# Fitting a minibinder to the helical face of KhpA

The site on KhpA, an RNA-binding protein from Actinomycetota, poses a problem of mixed chemistry. Its helices expose leucines, an isoleucine and a tyrosine, bordered by acidic and basic side chains. A binder has to cover the nonpolar surface while leaving nearby charges either paired or in contact with water.

Target sequence, possibly a single domain of the protein: MRMDTAETIGTDQAASSMPSDKVADLVEYIVCGLVDDEDAVALDVTDSASDTLIEVSCAEQDAGRIIGRHGRTIKAIRTLARALGQRVGTAVEVEVLG

Starting minibinder, 70 residues: NRRQGREERAARRAERQAAFLEVLEIPNLTEEQLEALYRTAILAGPPEEVFRQTVRLAEENGFDVEEFLQ

The predicted pose of the binder on its target:
């Protein structure tokens, strides 16, 4: 029985990689350096034909660290995510969920 | 297997660092992009390879790192 969930939501099939994986790695690297609770950081990546949405979840006390004063930190993250996304062929949006 | 999860997280960290370093290789970075690189390098990482390479890139592009730190 080999309907082994290759089409399920699992990410156990690490052999295939998506261009947006690198952008997600970039965002996660920066965010993990900003937060107190790295284990609570999670990224949900939604790819469409030419766009990628990255939604960042974190511990409640860490959202402000990711956003930064006047939004300067999240703006910097978005700037870099879009730059790398352009290099790999996708338009990237980054949101912090809470 | 959770013990091996720590080794996998360390390997994932290296891949995440590589993604950041790839941004440093993008040609024609604007001043805004360079500022974003510097800001995030200070925040995201300890003083290590990523930060040093970011400073090196800034100097190669004629940025005065001390002026940037103001």
């Amino acid at each position: 029985m080999r309907m082994d969930t290759a089409e399920t939501i699992g990410t156990d099939q690490a052999a295939s990689s998506m261009p947006s994986d690198k952008v997600a790695d970039l965002v996660e690297y920066i965010v993990c350096g900003l937060v107190d609770d790295e284990d609570a950081v999670a990224l949900d990546v939604t790819d469409s034909a030419s766009d990628t949405l990255i939604e960042v979840s974190c511990a409640e006390q860490d959202a402000g660290r990711i956003i930064g004063r006047h939004g300067r930190t999240i703006k910097a993250i978005r700037t870099l995510a879009r730059a790398l996304g352009q290099r790999v062929g996708t338009a990237v949006e980054v949101e912090v969920l809470g | 297997n959770r013990r091996q999860g720590r080794e996998e997280r360390a390997a994932r960290r290296a891949e995440r660092q590589a993604a950041f370093l790839e941004v440093l290789e993008i040609p024609n970075l604007t001043e805004e992009q360079l500022e974003a690189l510097y800001r995030t390098a200070i925040l995201a990482g300890p003083p290590e390879e990523v930060f040093r390479q970011t400073v090196r890139l800034a100097e190669e592009n004629g940025f005065d790192v001390e002026e940037f730190l103001q």

All structures and binding effects described here come from computation, and none is a laboratory observation. Each variant is built from and compared with the incumbent, the best design up to that point. Mutations are always in the binder.

## 1. What does R16W do in the first helix?

The predicted effect is strongly negative, and the starting design remains the incumbent. Binder Arg16 lies against target Asp25, Glu28 and Tyr29, an acidic setting suited to a flexible, positive side chain. With tryptophan, the binder cannot be placed reliably. Lost charge and added bulk are both plausible causes.

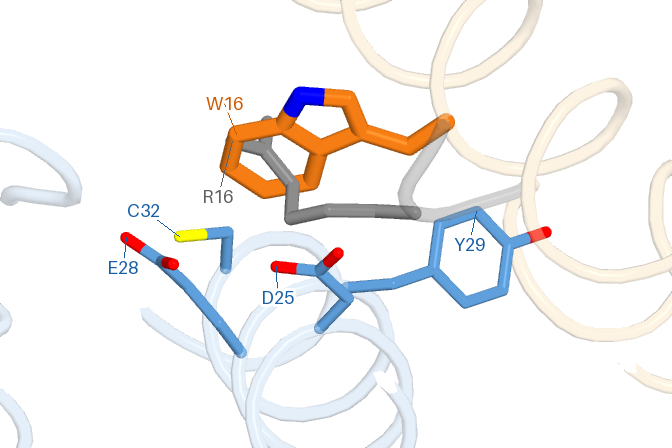
R16W beside target Asp25, Glu28, Tyr29 and Cys32, with the old side chain gray, the new one orange and target residues blue. These views use one predicted model apiece and draw its polar contacts as dashes; the text goes by what most predictions agree on, which may be fewer bonds.

## 2. How does A36F fare in the second helix?

It has a large negative predicted effect and is dropped. Binder Ala36 nestles among target Ala76, Thr79 and Leu80, whereas the phenylalanine variant has no dependable bound arrangement. The patch is largely nonpolar, but probably offers too little room for a ring.

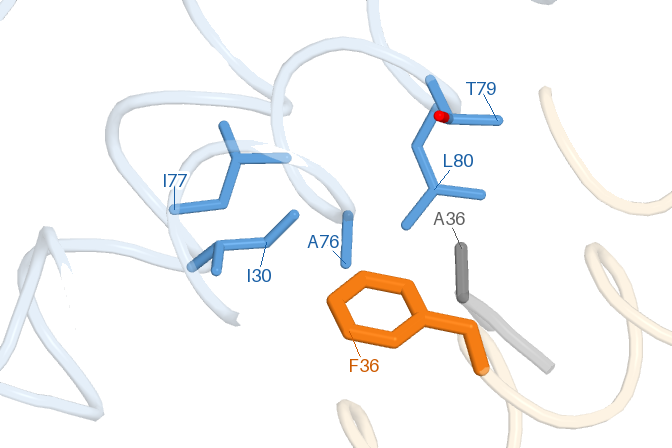
A36F with target Ile30, Ala76, Ile77, Thr79 and Leu80.

## 3. What about A36M?

The prediction is again strongly negative, so Ala36 stays. No trustworthy placement emerges to show whether methionine keeps alanine's contacts with target Ala76, Thr79 and Leu80. Since methionine is flexible and unbranched, the likely obstacle is size rather than ring shape.

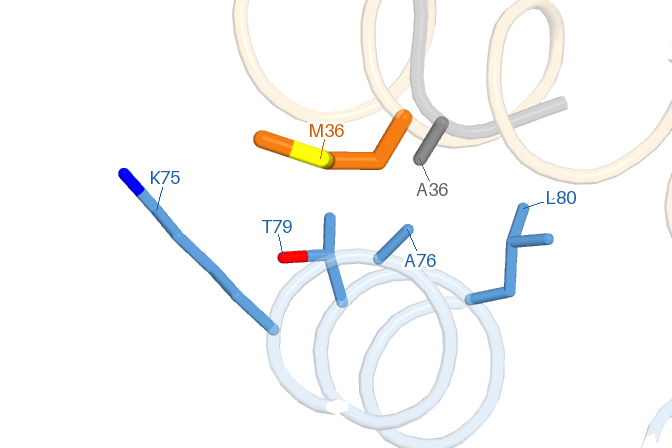
A36M with target Lys75, Ala76, Thr79 and Leu80.

## 4. What follows from P46F in the loop after the second helix?

The predicted effect is positive, and this variant becomes the incumbent. Binder Pro46 has no lasting contact with the target, but Phe46 reaches target Tyr29 and Ile30. The ring probably helps by covering more nonpolar surface, though removing proline may also let the loop adjust.

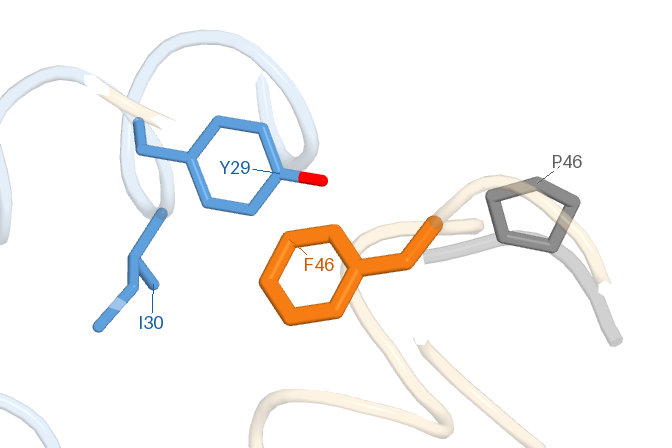
P46F with target Tyr29 and Ile30.

## 5. How does the loop after the first helix respond to I26W?

The predicted effect is neutral, and Ile26 is retained. Binder Ile26 rests on target Ala83 and Arg87. Tryptophan keeps both and adds Leu84, but binder Val23 loses that same leucine, amid other contact changes. The larger side chain seems to redistribute packing without improving it.

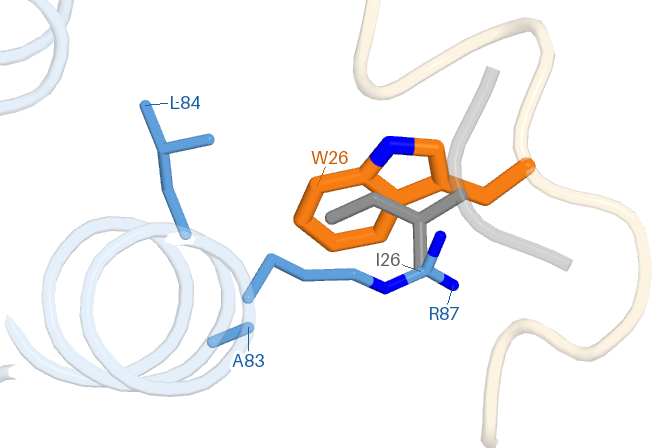
I26W with target Ala83, Leu84 and Arg87.

## 6. What happens with A36K?

A strongly negative predicted effect leaves the incumbent in place. Lysine still touches target Ala76, Thr79 and Leu80, but the binder shifts. Its Glu32 leaves target Thr79, and its Arg16 loses a salt bridge to target Glu28. Charge may contribute, but crowding is the explanation that fits lysine, methionine and phenylalanine alike.

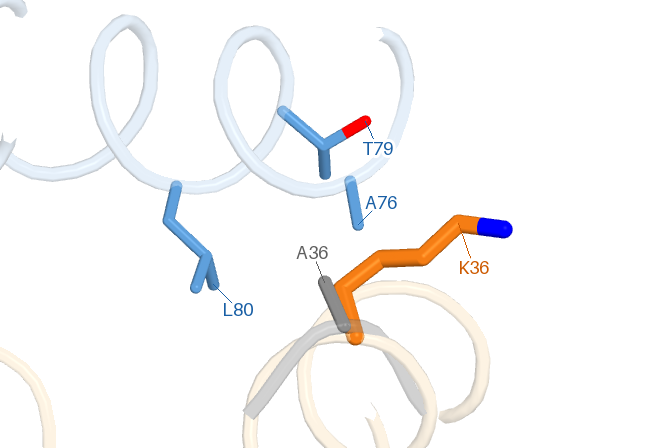
A36K with target Ala76, Thr79 and Leu80.

## 7. What does E15L+E32K+V50E do across three helices?

Together, the mutations have a large negative predicted effect, and none is kept. Leu15 removes a binder charge that clashes with target Asp25, but finds no regular partner. Lys32 only grazes target Thr79, losing glutamate's hydrogen bond, and Glu50 gives up valine's faint contact with target Tyr29. Elsewhere, binder Phe46 leaves target Ile30, while binder Thr40 gains target Ala76. The cost cannot be assigned to any one mutation.

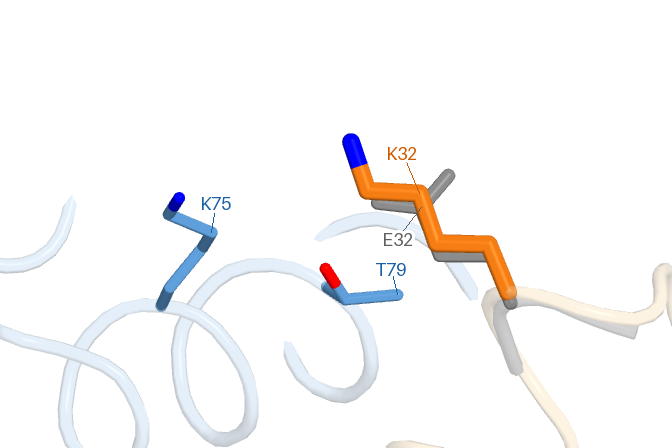
E32K with target Lys75 and Thr79.

## 8. How does N1Q+R2I+E15R compare?

The prediction is essentially unchanged, so the incumbent stands. Binder positions 1 and 2 make no persistent target contact before or after. In the first helix, Arg15 replaces the like-charge encounter with target Asp25 by packing and a salt bridge. That pairing may be worth little in water, or the other mutations may offset it.

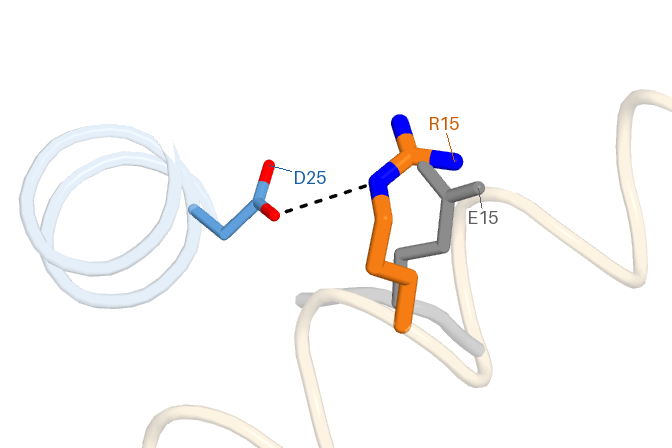
E15R with target Asp25.

## 9. What comes of Q17Y+A19V+P47W?

The predicted effect is strongly negative, and the set is discarded. In the binder's first helix, Tyr17 loses glutamine's contact with target Tyr29. Val19 keeps target Asp25 and Leu26 and adds Tyr29, while binder Arg16 stops packing against Asp25. In the loop, Trp47 loses proline's slight touch on Tyr29. Crowding along the helix is possible, but the mutations are not separated here.

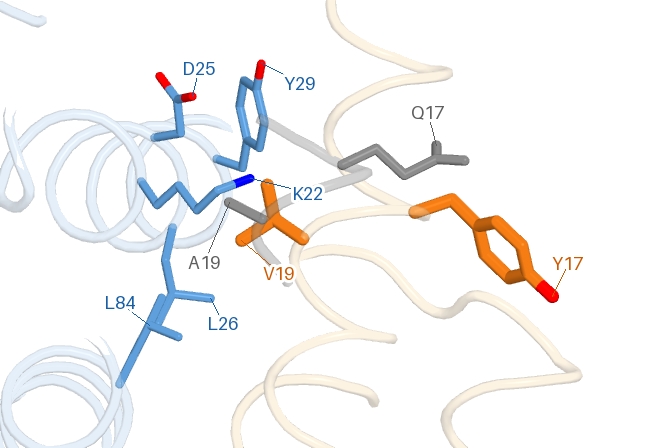
A19V and Q17Y with target Lys22, Asp25, Leu26, Tyr29 and Leu84.

## 10. What is the effect of R13K in the first helix?

It is neutral in the prediction, and Arg13 stays. Lysine keeps the charge but loses arginine's salt bridge to target Glu38. Meanwhile, binder Arg2 picks up target Met18, Ser20 and Asp21. Either the Glu38 bridge matters little or these new contacts compensate.

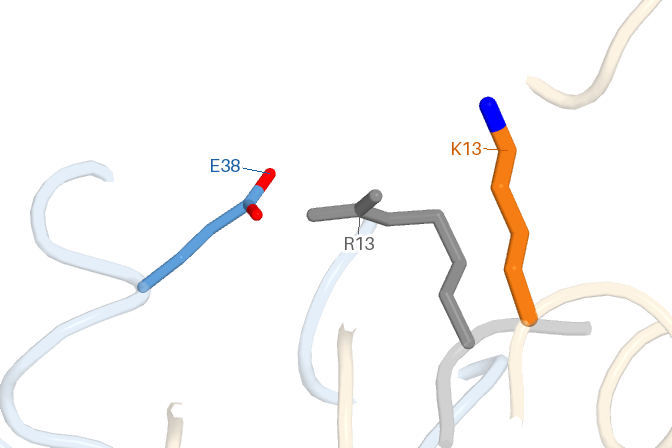
R13K with target Glu38.

## 11. How does E8P fare early in the first helix?

Its predicted effect is positive, making this the new incumbent. Neither glutamate nor proline consistently touches the target. Elsewhere, binder Arg2 gains a salt bridge to target Asp44, and binder Arg3 pairs with target Asp25 and Glu28, while binder Arg16 loses its Glu28 bridge. The benefit appears indirect, perhaps because an altered backbone or the removal of a negative charge helps the N-terminus approach this acidic surface.

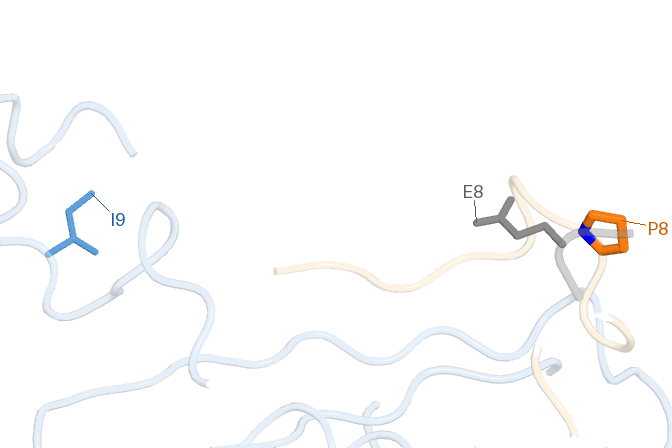
E8P with target Ile9.

## 12. What does Q17I change?

The predicted effect is negative, so glutamine is retained. Binder Gln17 both leans on target Tyr29 and hydrogen-bonds to it, whereas isoleucine can only pack. Binder Arg9 also loses target Glu28 and the Val41 backbone, although binder Arg12 and Arg16 gain bridges to Glu28. A well-placed amide seems useful here, which also fits the poor prediction for the combination containing Tyr17.

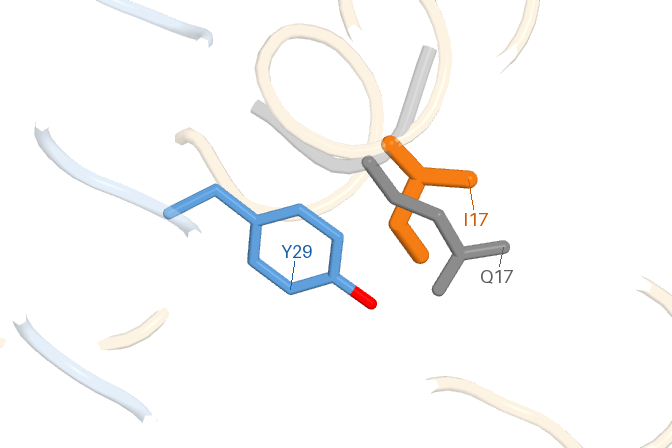
Q17I with target Tyr29.

## 13. Where does P8S+Y38L+L57V leave the design?

The combination has a positive predicted effect, and all three mutations enter the incumbent. They sit in the first, second and third helices, with no sustained target contact before or after. Binder Phe20 even loses target Ile30, so the contacts do not explain the gain. Proline at position 8 is evidently not required in this combination.

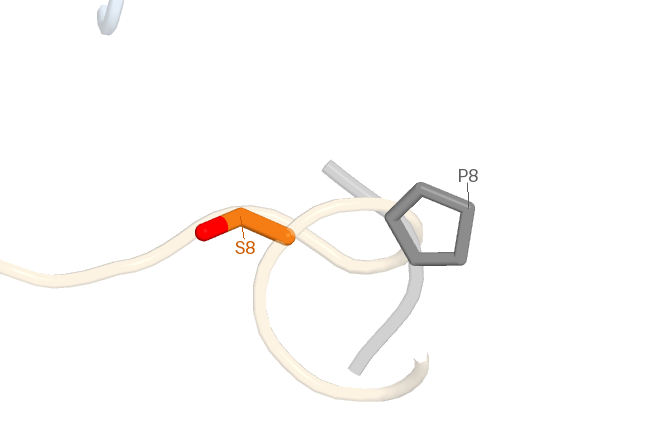
P8S, with the old binder overlaid on the new pose and no target residue near enough to draw.

## 14. What results from E32D in the second helix?

The predicted effect is negligible, and Glu32 remains. Glutamate lies against target Thr79, which the shorter aspartate scarcely reaches. With the charge preserved, this packing appears dispensable.

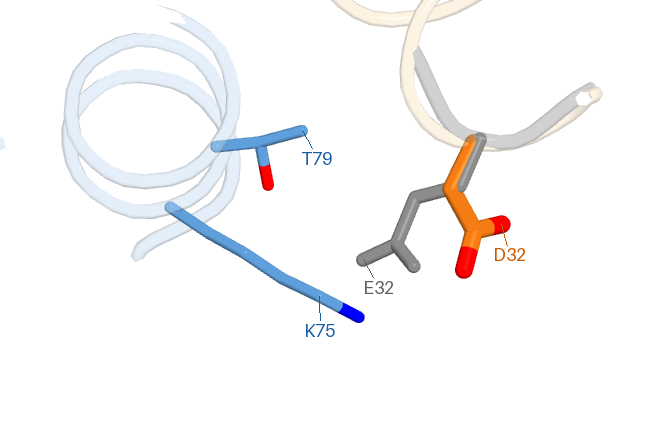
E32D with target Lys75 and Thr79.

## 15. How does E67R in the fourth helix compare?

The prediction stays level, and the mutation is not adopted. Neither side chain engages the target steadily, which probably explains why a charge reversal is tolerated.

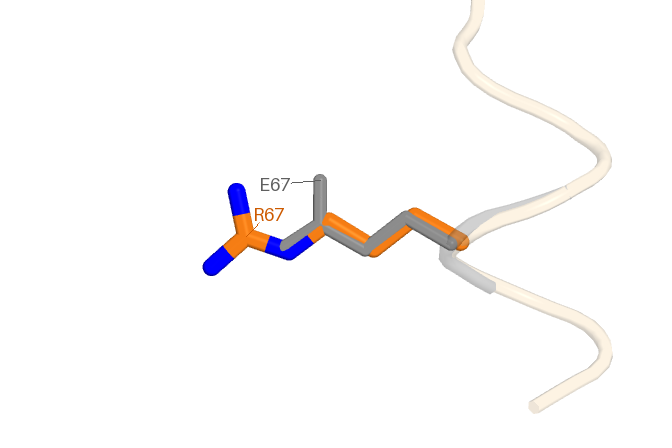
E67R, with no target residue near enough to draw.

## 16. What does R39L do in the second helix?

Its predicted effect is neutral, leaving the incumbent unchanged. Both arginine and leucine rest against target Arg72. Leucine removes a positive charge beside another, so any repulsion there seems small or balanced by packing.

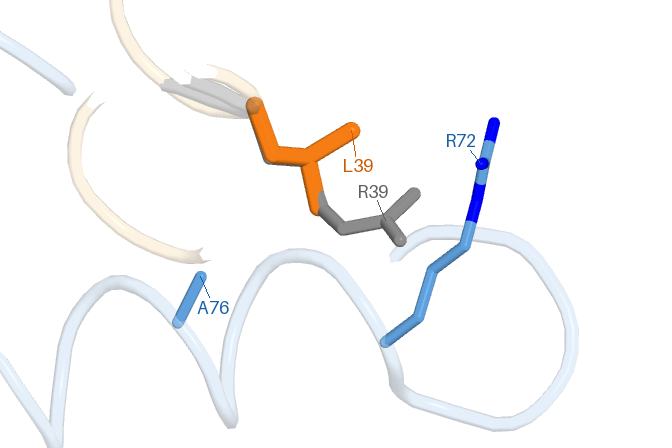
R39L with target Arg72 and Ala76.

## 17. What happens with N1S in the N-terminal strand?

No clear effect is predicted, and Asn1 stays. Binder Asn1 makes a backbone hydrogen bond with target Val45, whereas serine sits against target Thr46. Binder Arg2 takes over the Val45 bond and trades target Asp44 for Ser20 and Asp21. The strand seems to have alternative arrangements of similar value.

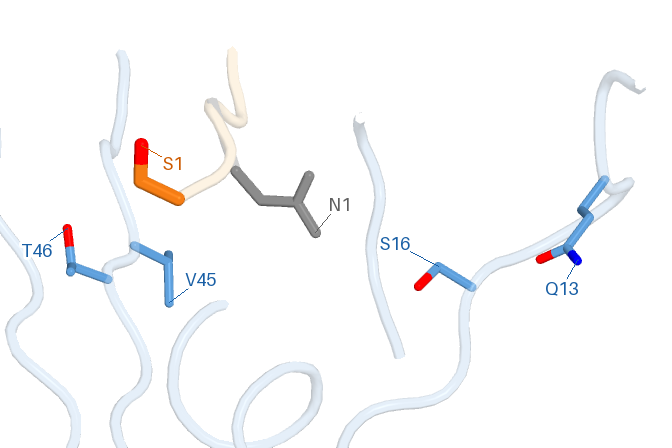
N1S with target Gln13, Ser16, Val45 and Thr46.

## What KhpA asks of a binder

The best design overall is variant 13, which carries E8S+Y38L+P46F+L57V relative to the start. Against that start, its predicted effect is strongly positive.

Final sequence: NRRQGRESRAARRAERQAAFLEVLEIPNLTEEQLEALLRTAILAGFPEEVFRQTVRVAEENGFDVEEFLQ

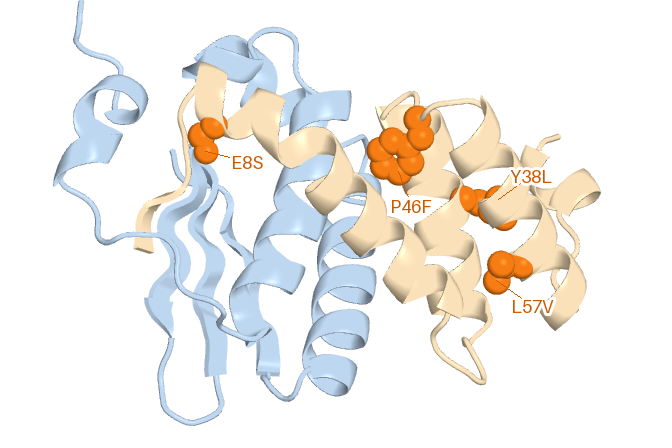
The final complex, with the target pale blue, the binder pale orange and side chains that differ from the start as orange spheres.

The predictions favor a nonpolar center with side chains sized to the available space. Binder Ala19, Phe20 and Val23 cover target Leu26, while binder Ala36, Leu37 and Thr40 gather around target Leu80. An aromatic ring at binder position 46 extends the coverage over target Tyr29 and Ile30. Position 36 is best kept small, since every larger residue tried there has a strongly negative predicted effect.

Around that center, the modelled interface sets binder Arg3, Arg9, Arg12 and Arg16 against the acidic patch of target Asp25 and Glu28, and binder Glu22 against target Lys22 and Arg87. Binder Gln17 hydrogen-bonds to target Tyr29, and the N-terminal strand pairs with the backbone of target Leu43 and Val45.

The predictions argue against replacing binder Arg16 with a bulky aromatic residue or Gln17 with a purely nonpolar one. They also favor judging the interface as a whole: an added contact can bring no net benefit, while mutations that make no lasting target contact can improve predicted binding.